# Reading a charged helical surface: mutations on a three-helix minibinder

The target is a DUF47 domain-containing protein from Candidatus Altarchaeales, an archaeal lineage.

Target sequence: MGLNLNGVADKFIPRDVPFYELFEKQIENIVEGAETFEKFVNTNDRDEREKFLEQIIGIEDRGDQKRFEISKALAKTFVTPMDREDIMDIATSLDEILNYIHTAAKEINIYDVYSTEGIKKMVEKIMASIKELKEAIHLLKSKKYDEVFKHAVSAKTHENDVEDIYRKAVKEMFESKDLNENLGHYLKMREIYRHLSNTADKCDDVGTVLIDLSVKMM

The binder is a 90-residue minibinder built from three helices, and this design is the first running best.

Starting design: HHHHHHFTGRQQRKLDLLYFLIVFEFAQVRRLRRHARESRRHHDDGDDRDRLNRKARKKLRDIRHYARLMRQYLDEDEVRDLVREAAREV

This is the structural model for those sequences.
Amino acid sequence: MGLNLNGVADKFIPRDVPFYELFEKQIENIVEGAETFEKFVNTNDRDEREKFLEQIIGIEDRGDQKRFEISKALAKTFVTPMDREDIMDIATSLDEILNYIHTAAKEINIYDVYSTEGIKKMVEKIMASIKELKEAIHLLKSKKYDEVFKHAVSAKTHENDVEDIYRKAVKEMFESKDLNENLGHYLKMREIYRHLSNTADKCDDVGTVLIDLSVKMM
Amino acid sequence: HHHHHHFTGRQQRKLDLLYFLIVFEFAQVRRLRRHARESRRHHDDGDDRDRLNRKARKKLRDIRHYARLMRQYLDEDEVRDLVREAAREV
Repeated sequence: MGLNLNGVADKFIPRDVPFYELFEKQIENIVEGAETFEKFVNTNDRDEREKFLEQIIGIEDRGDQKRFEISKALAKTFVTPMDREDIMDIATSLDEILNYIHTAAKEINIYDVYSTEGIKKMVEKIMASIKELKEAIHLLKSKKYDEVFKHAVSAKTHENDVEDIYRKAVKEMFESKDLNENLGHYLKMREIYRHLSNTADKCDDVGTVLIDLSVKMM
Repeated sequence: HHHHHHFTGRQQRKLDLLYFLIVFEFAQVRRLRRHARESRRHHDDGDDRDRLNRKARKKLRDIRHYARLMRQYLDEDEVRDLVREAAREV
């Protein structure tokens, strides 16, 4: 033991894990994935789509690593800034957004369909929801739970908009005069619209997790 | 019943936010159920109706959860009355 007791204590005390910074890194990676996905749907060029899909795959791999890092940090940390269940709910619900973005991009690429206005508008609303979730996550460290709540509700509102766009796109599709001649194409389009609706549902799920946390902590 | 309660400003804010959430989700349930009825009239694909009903049920579960959080401050009858009031607002 040295005379500098603060220096000795630093060596034996595990470093505090900055869970708020881990969440912030997690959501920032998801925003990058969503931005890449927006670029992906806004091009019909096959080579550009392959490049953006490869970027999404890499971003999703990093997302898995960030979620795992949070799980590992929980195993090593005795005192946490919030309930361990809440930490895991945030981490896992956030990671689901990125998994669904990856699945949606993969399906669009495999089916090799042109982006419709419905696809572009749904992705735009998904991105808007994710940006609201980013704002909410960044407010956790400062404990501004009224603002967290507001941003989480806004994220859920964008999911509702995705549902409206989904309904309109599917209706227009089934009212197409060439439906019977192109049934295979329209089945692919419905699956893609469904994947995008499911992605928005994952954004809604994160909104619910953050609302639960904000009401608890207020 | 709830006029007998003395809530802190913090507790009242939580109750107001939970009530807003219940109204918000009921509005969405109403929209989803309307869309499910429209789907039956225009298209015989039960898959879309099932999807819309699943989403509505998810939102009803969220409502139940928010109501359960209100039980920290209110009794079961008070919460039930507020949930019914929220449903009427949409």

The site lies on helices in the later part of the target and ends at its C-terminal tail. One end is greasy, with F149, V153, I211, V215 and M218. The rest is mostly charged: acidic E159, E163, D164, D201, D204 and D205 sit among basic K156, R167, R190 and R194. The binder's helix 1 lies along both regions, while helix 2 adds mainly charged contacts.

The structures here are computer models, and whether each mutation helps or hurts binding is likewise a computed judgment, not a measurement.

## Step 1: F to E at position 20

What happens when a large aromatic residue in helix 1, facing the greasy end of the site, becomes an acid?

Result: predicted affinity is about unchanged, so the running best stays as it was. F20 packs against the target's F149 and V153, and E20 makes no steady contact. Binder residue K14 gains packing on V215, which may offset part of the loss, though the contacts don't settle why the balance comes out even.

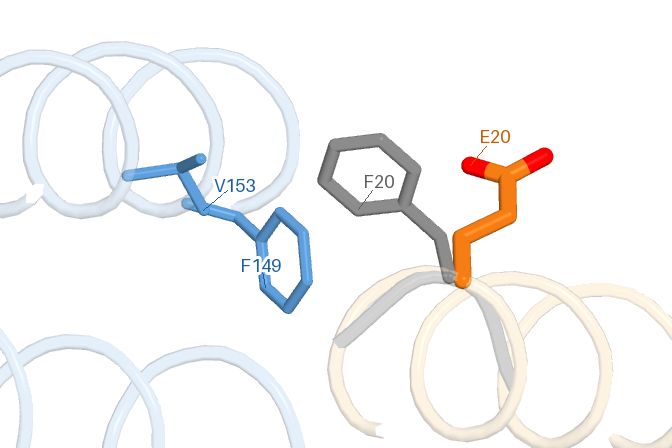
Close-up of F20E, with the old side chain in gray, the new one in orange and the target's F149 and V153 in blue. The close-ups each come from a single predicted structure, whose polar contacts are dashed; the text goes by what most predictions agree on, which may be fewer bonds.

## Step 2: H to R at position 35

Position 35 is further along helix 1, beside the target's R167 and close to D164. Does a longer, positively charged side chain suit it?

Result: the mutation is predicted to weaken binding, and it is not kept. H35 packs on R167 and hydrogen-bonds to it through its own backbone. R35 still packs there and gains a salt bridge with D164, but binder residues L32 and L52 lose their packing on E163 and R167. A likely cost is placing one positive charge against another.

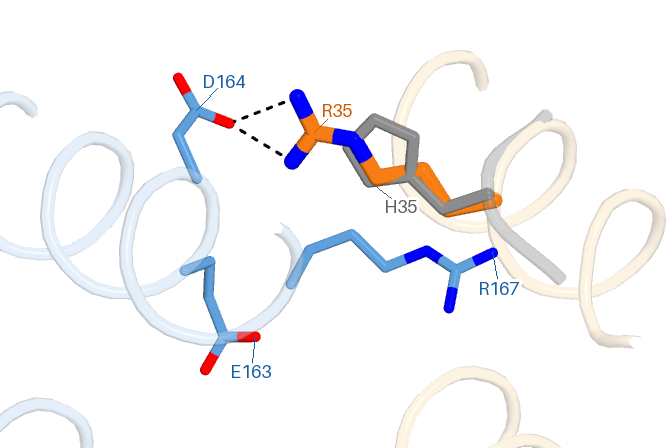
Close-up of H35R with the target's E163, D164 and R167.

## Step 3: E to K at position 25 and D to E at position 62

Here two mutations arrive together. One reverses a charge in helix 1, and the other lengthens an acid in helix 2. Both positions lie near the target's K156 and D204. Does the pair pay off?

Result: the pair is expected to make little difference, and the running best stands. E25 has a salt bridge with K156; K25 gives that up for one with D204 and now sits near a like charge. E62 keeps the contacts of D62, a salt bridge with K156 and an uneasy closeness to D204. The likely reading is that one charge pairing replaces another.

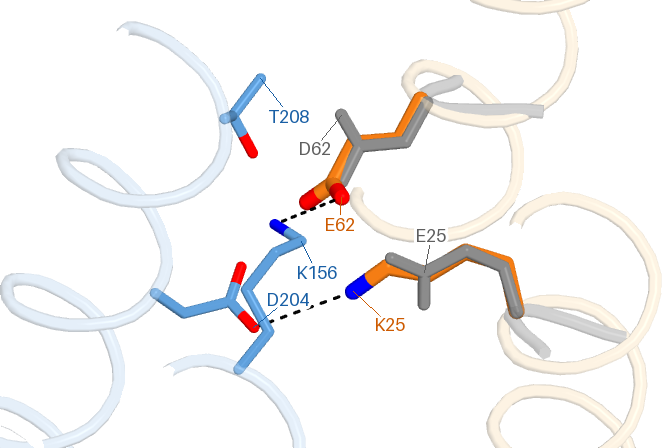
Close-up of E25K and D62E with the target's K156, D204 and T208.

## Step 4: K to N at position 55

K55 sits in helix 2, facing a cluster of acids. Can a shorter, uncharged polar residue do its job?

Result: the modelled interface deteriorates, so K55 stays. The lysine forms salt bridges with the target's E159, E163 and D201, whereas N55 only grazes E163 and D201. Binder residue K58 picks up a salt bridge with D201, but that is evidently not enough. Losing a positive charge amid acids is the probable reason.

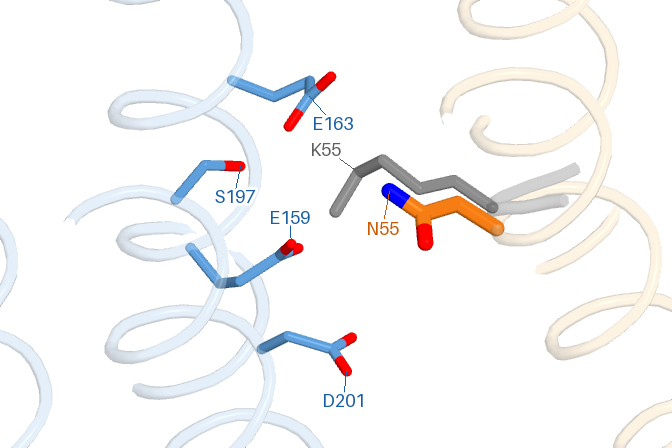
Close-up of K55N with the target's E159, E163, S197 and D201.

## Step 5: R to M at position 10

R10, near the start of helix 1, meets the target's C-terminal tail. Would a greasy side chain do as well?

Result: about as well, by prediction, and the running best is unchanged. R10 packs on M218 and its side chain hydrogen-bonds to that residue's backbone. M10 keeps the packing and loses the hydrogen bond. Methionine against methionine is a natural nonpolar match, which may make up for the lost polar contact.

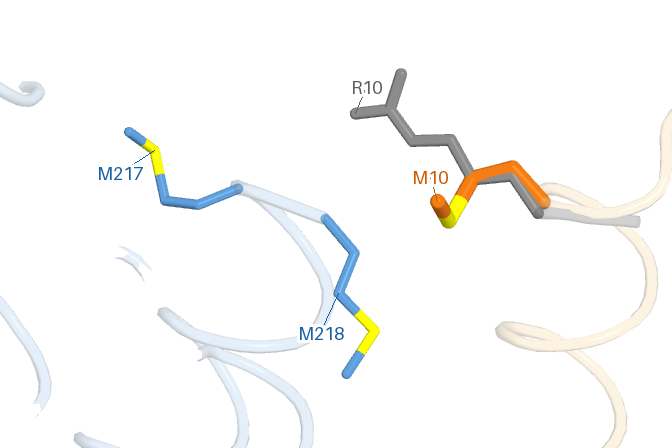
Close-up of R10M with the target's M217 and M218.

## Step 6: Y to E at position 66

Y66 is in helix 2, at the edge of a patch formed by the target's K156, T208, I211 and D212. Could an acid replace this aromatic ring?

Result: E66 gives a poorer predicted binder, and Y66 is retained. The tyrosine's contacts are light, but the glutamate has no steady ones at all. Elsewhere, binder residues E25 and D48 lose salt bridges with K156 and R167, and L32 loses its packing on E163. An acid near D212 is also likely to be unwelcome.

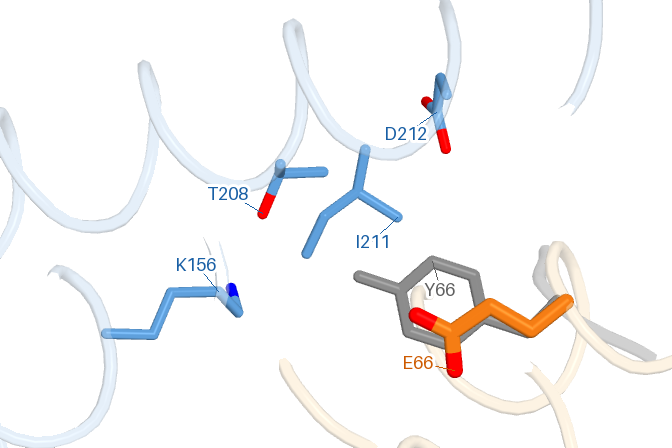
Close-up of Y66E with the target's K156, T208, I211 and D212.

## Step 7: L to A at position 17

L17 lies in helix 1 against the target's F149 and M218. What if this greasy side chain is cut down to a small one?

Result: predicted affinity increases, and L17A joins the running best. A17 still packs on both F149 and M218, and binder residue F24 gains packing on V153. There are losses too: R13 gives up its salt bridge with D146, and L32 its packing on E163. A smaller side chain may let the helix settle better here, but the contacts alone don't prove it.

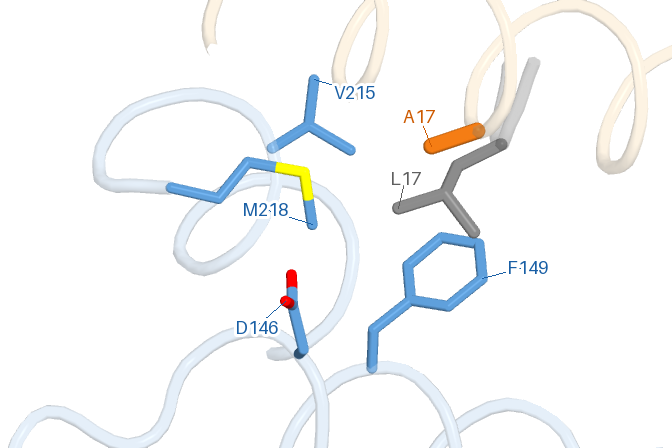
Close-up of L17A with the target's D146, F149, V215 and M218.

## Step 8: H to R at position 35, with A17 in place

The same swap returns on the new background, where H35 hydrogen-bonds to the target's R167 as well as packing on it. Does the arginine fare differently?

Result: it is again expected to hurt, and H35 remains. R35 gains the salt bridge with D164 and keeps its packing, but loses the hydrogen bond and brings its positive charge close to that of R167. Binder residue D48 also loses a hydrogen bond to Y166. As before, like charges are the plausible cost.

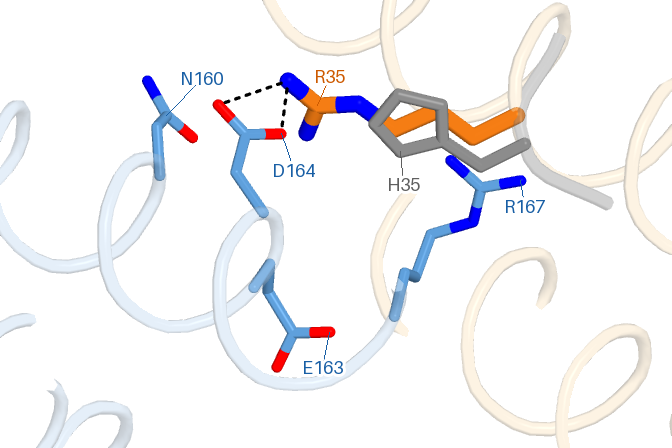
Close-up of H35R with the target's N160, E163, D164 and R167.

## Step 9: Q to R at position 28

Q28, in the middle of helix 1, hydrogen-bonds to the target's N160 and packs on it. Is there anything to gain from a positive charge?

Result: the modelled interface improves, and Q28R is carried forward with L17A. R28 keeps both contacts with N160 and adds salt bridges with E159 and D204. It also sits near the like charge of K156, but two acidic partners probably outweigh that.

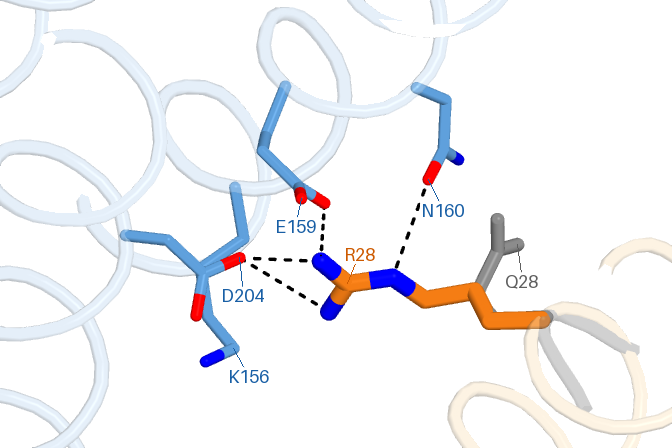
Close-up of Q28R with the target's K156, E159, N160 and D204.

## Step 10: D to E at position 48

D48, at the start of helix 2, only just reaches the target's Y166 and R167. Does a longer acid make better use of the spot?

Result: there is no real change in predicted binding, and D48 stays. E48 does reach further, with a hydrogen bond to Y166, packing on it and a salt bridge with R194. Why these extra contacts bring no predicted gain is not clear from the model.

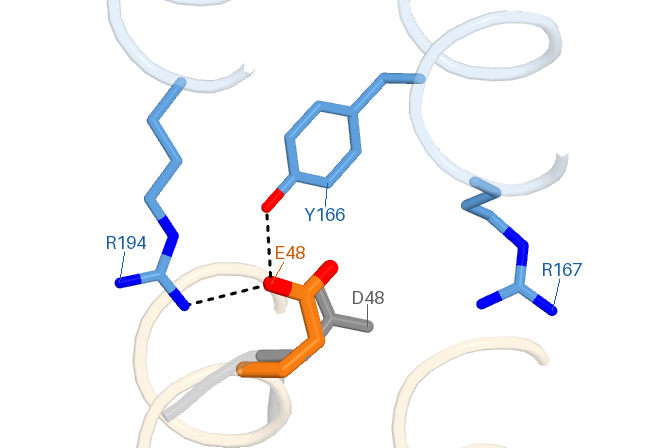
Close-up of D48E with the target's Y166, R167 and R194.

## Step 11: D to L at position 62 and L to A at position 82

This is another pair. Position 62 is in helix 2, near the target's T208, and position 82 is in helix 3, away from the target. What do they do together?

Result: together they are predicted to strengthen binding, and both enter the running best beside L17A and Q28R. Yet the contacts hardly move: D62 grazes T208, L62 grazes T208 and K156, and position 82 touches nothing before or after. The interface doesn't explain the gain, and neither mutation can be credited alone.

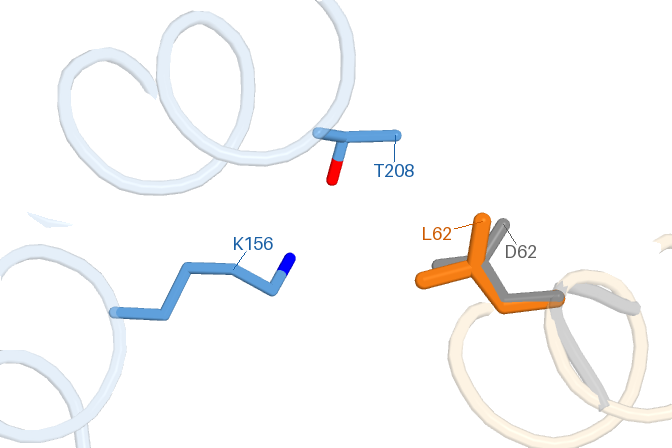
Close-up of D62L with the target's K156 and T208.

## Step 12: H to R at position 35, with L62 and A82 in place

On the updated background, does arginine at position 35 look any better?

Result: this time it is roughly level with the running best, which keeps H35. The exchange is familiar: a salt bridge with the target's D164 is gained, the hydrogen bond to R167 is lost, and like charges come close. Gain and cost may now nearly cancel, though the contacts don't show why the balance has shifted.

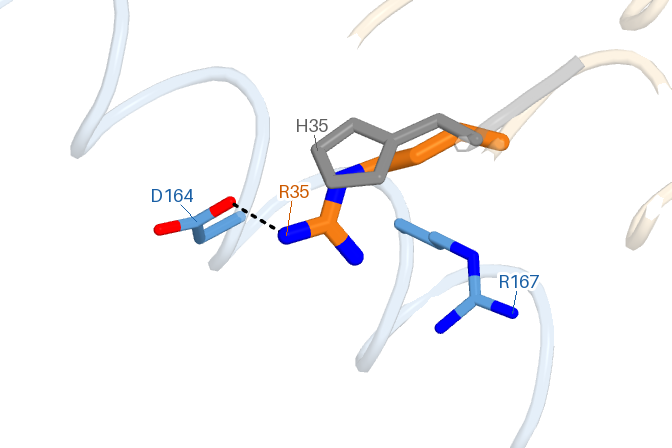
Close-up of H35R with the target's D164 and R167.

## Step 13: R to H at position 13

R13, near the start of helix 1, brushes the target's D146 and M218. Would histidine sit more firmly?

Result: predicted affinity holds steady, and R13 is kept. H13 hydrogen-bonds to D146 and packs on both residues, so it looks better engaged. The likely trade is that arginine's full positive charge already suits an acidic neighbor.

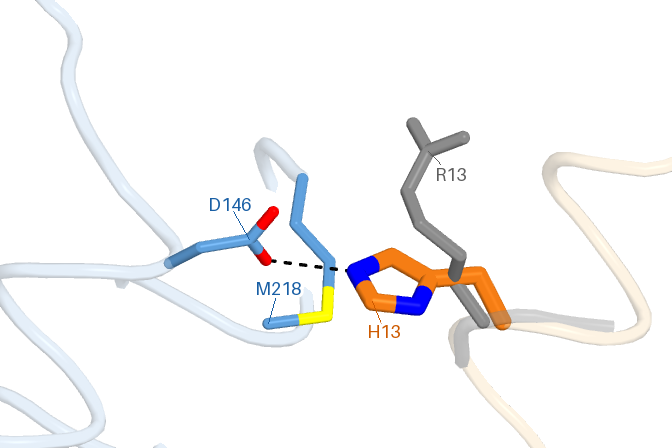
Close-up of R13H with the target's D146 and M218.

## Step 14: R to H at position 13 and H to R at position 35

Do these two mutations achieve more together?

Result: no shift is predicted, and neither is adopted. H13 makes the same contacts with D146 and M218, and R35 again pairs with D164 while crowding R167. The two positions touch separate parts of the target, so there is little reason to expect cooperation.

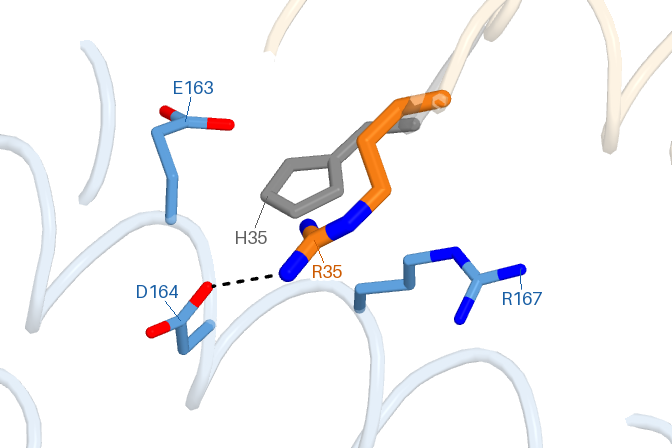
Close-up of H35R, from the design that also carries R13H, with the target's E163, D164 and R167.

## Step 15: D to E at position 48, with L62 and A82 in place

Does the longer acid do more on this background?

Result: the two versions are predicted to bind about equally, and D48 stays. E48 again gains a hydrogen bond to the target's Y166, packing on it and a salt bridge with R194. As in step 10, the added contacts don't translate into a predicted gain.

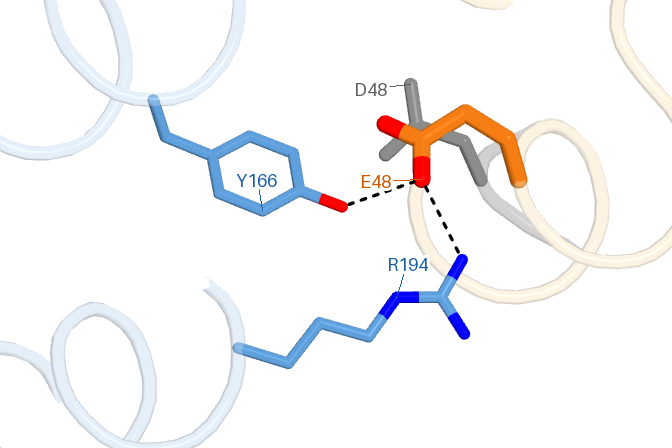
Close-up of D48E with the target's Y166 and R194.

## The final design

The overall best is the running best from step 11, which carries L17A, Q28R, D62L and L82A. It is predicted to bind far better than the starting design.

Final design: HHHHHHFTGRQQRKLDALYFLIVFEFARVRRLRRHARESRRHHDDGDDRDRLNRKARKKLRLIRHYARLMRQYLDEDEVRDAVREAAREV

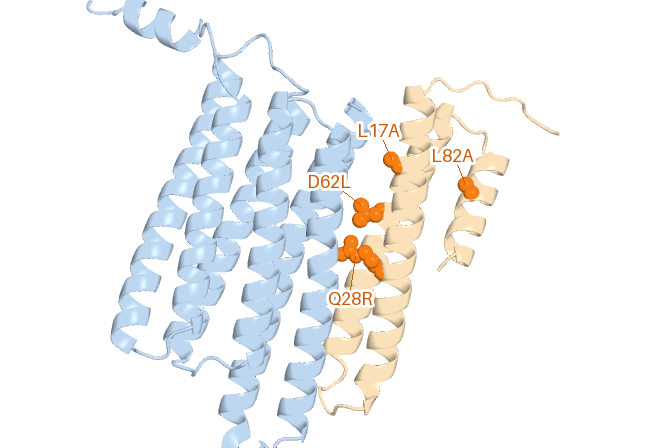
The whole final complex, with the target in pale blue, the binder in pale orange and the side chains that differ from the start as orange spheres.

## What this target wants from a binder

The predictions favor a helix 1 that is nonpolar where it meets F149, V153, I211 and V215. L18, L21 and F24 fill that role, though none was tested. Bulk is not always an asset: alanine beats leucine at position 17, and F20 can become glutamate without a predicted loss.

Over the acidic cluster, they favor long, positive side chains. Arginine at 28 and lysine at 55 reach E159 and E163, and swapping K55 for asparagine is expected to hurt. Near R167, extra positive charge is best avoided: arginine at 35 never beats histidine, coming out worse twice and level once by itself. Acids such as E38 and D47 pair with R167 and R194 in the model, but were not tested.

At position 66, tyrosine is preferred to glutamate. Positions 10, 13 and 48 tolerate the changes tried, and the last two show that added contacts need not mean stronger predicted binding. Leucine at 62 and alanine at 82 are favored only as a pair, so which one matters remains open.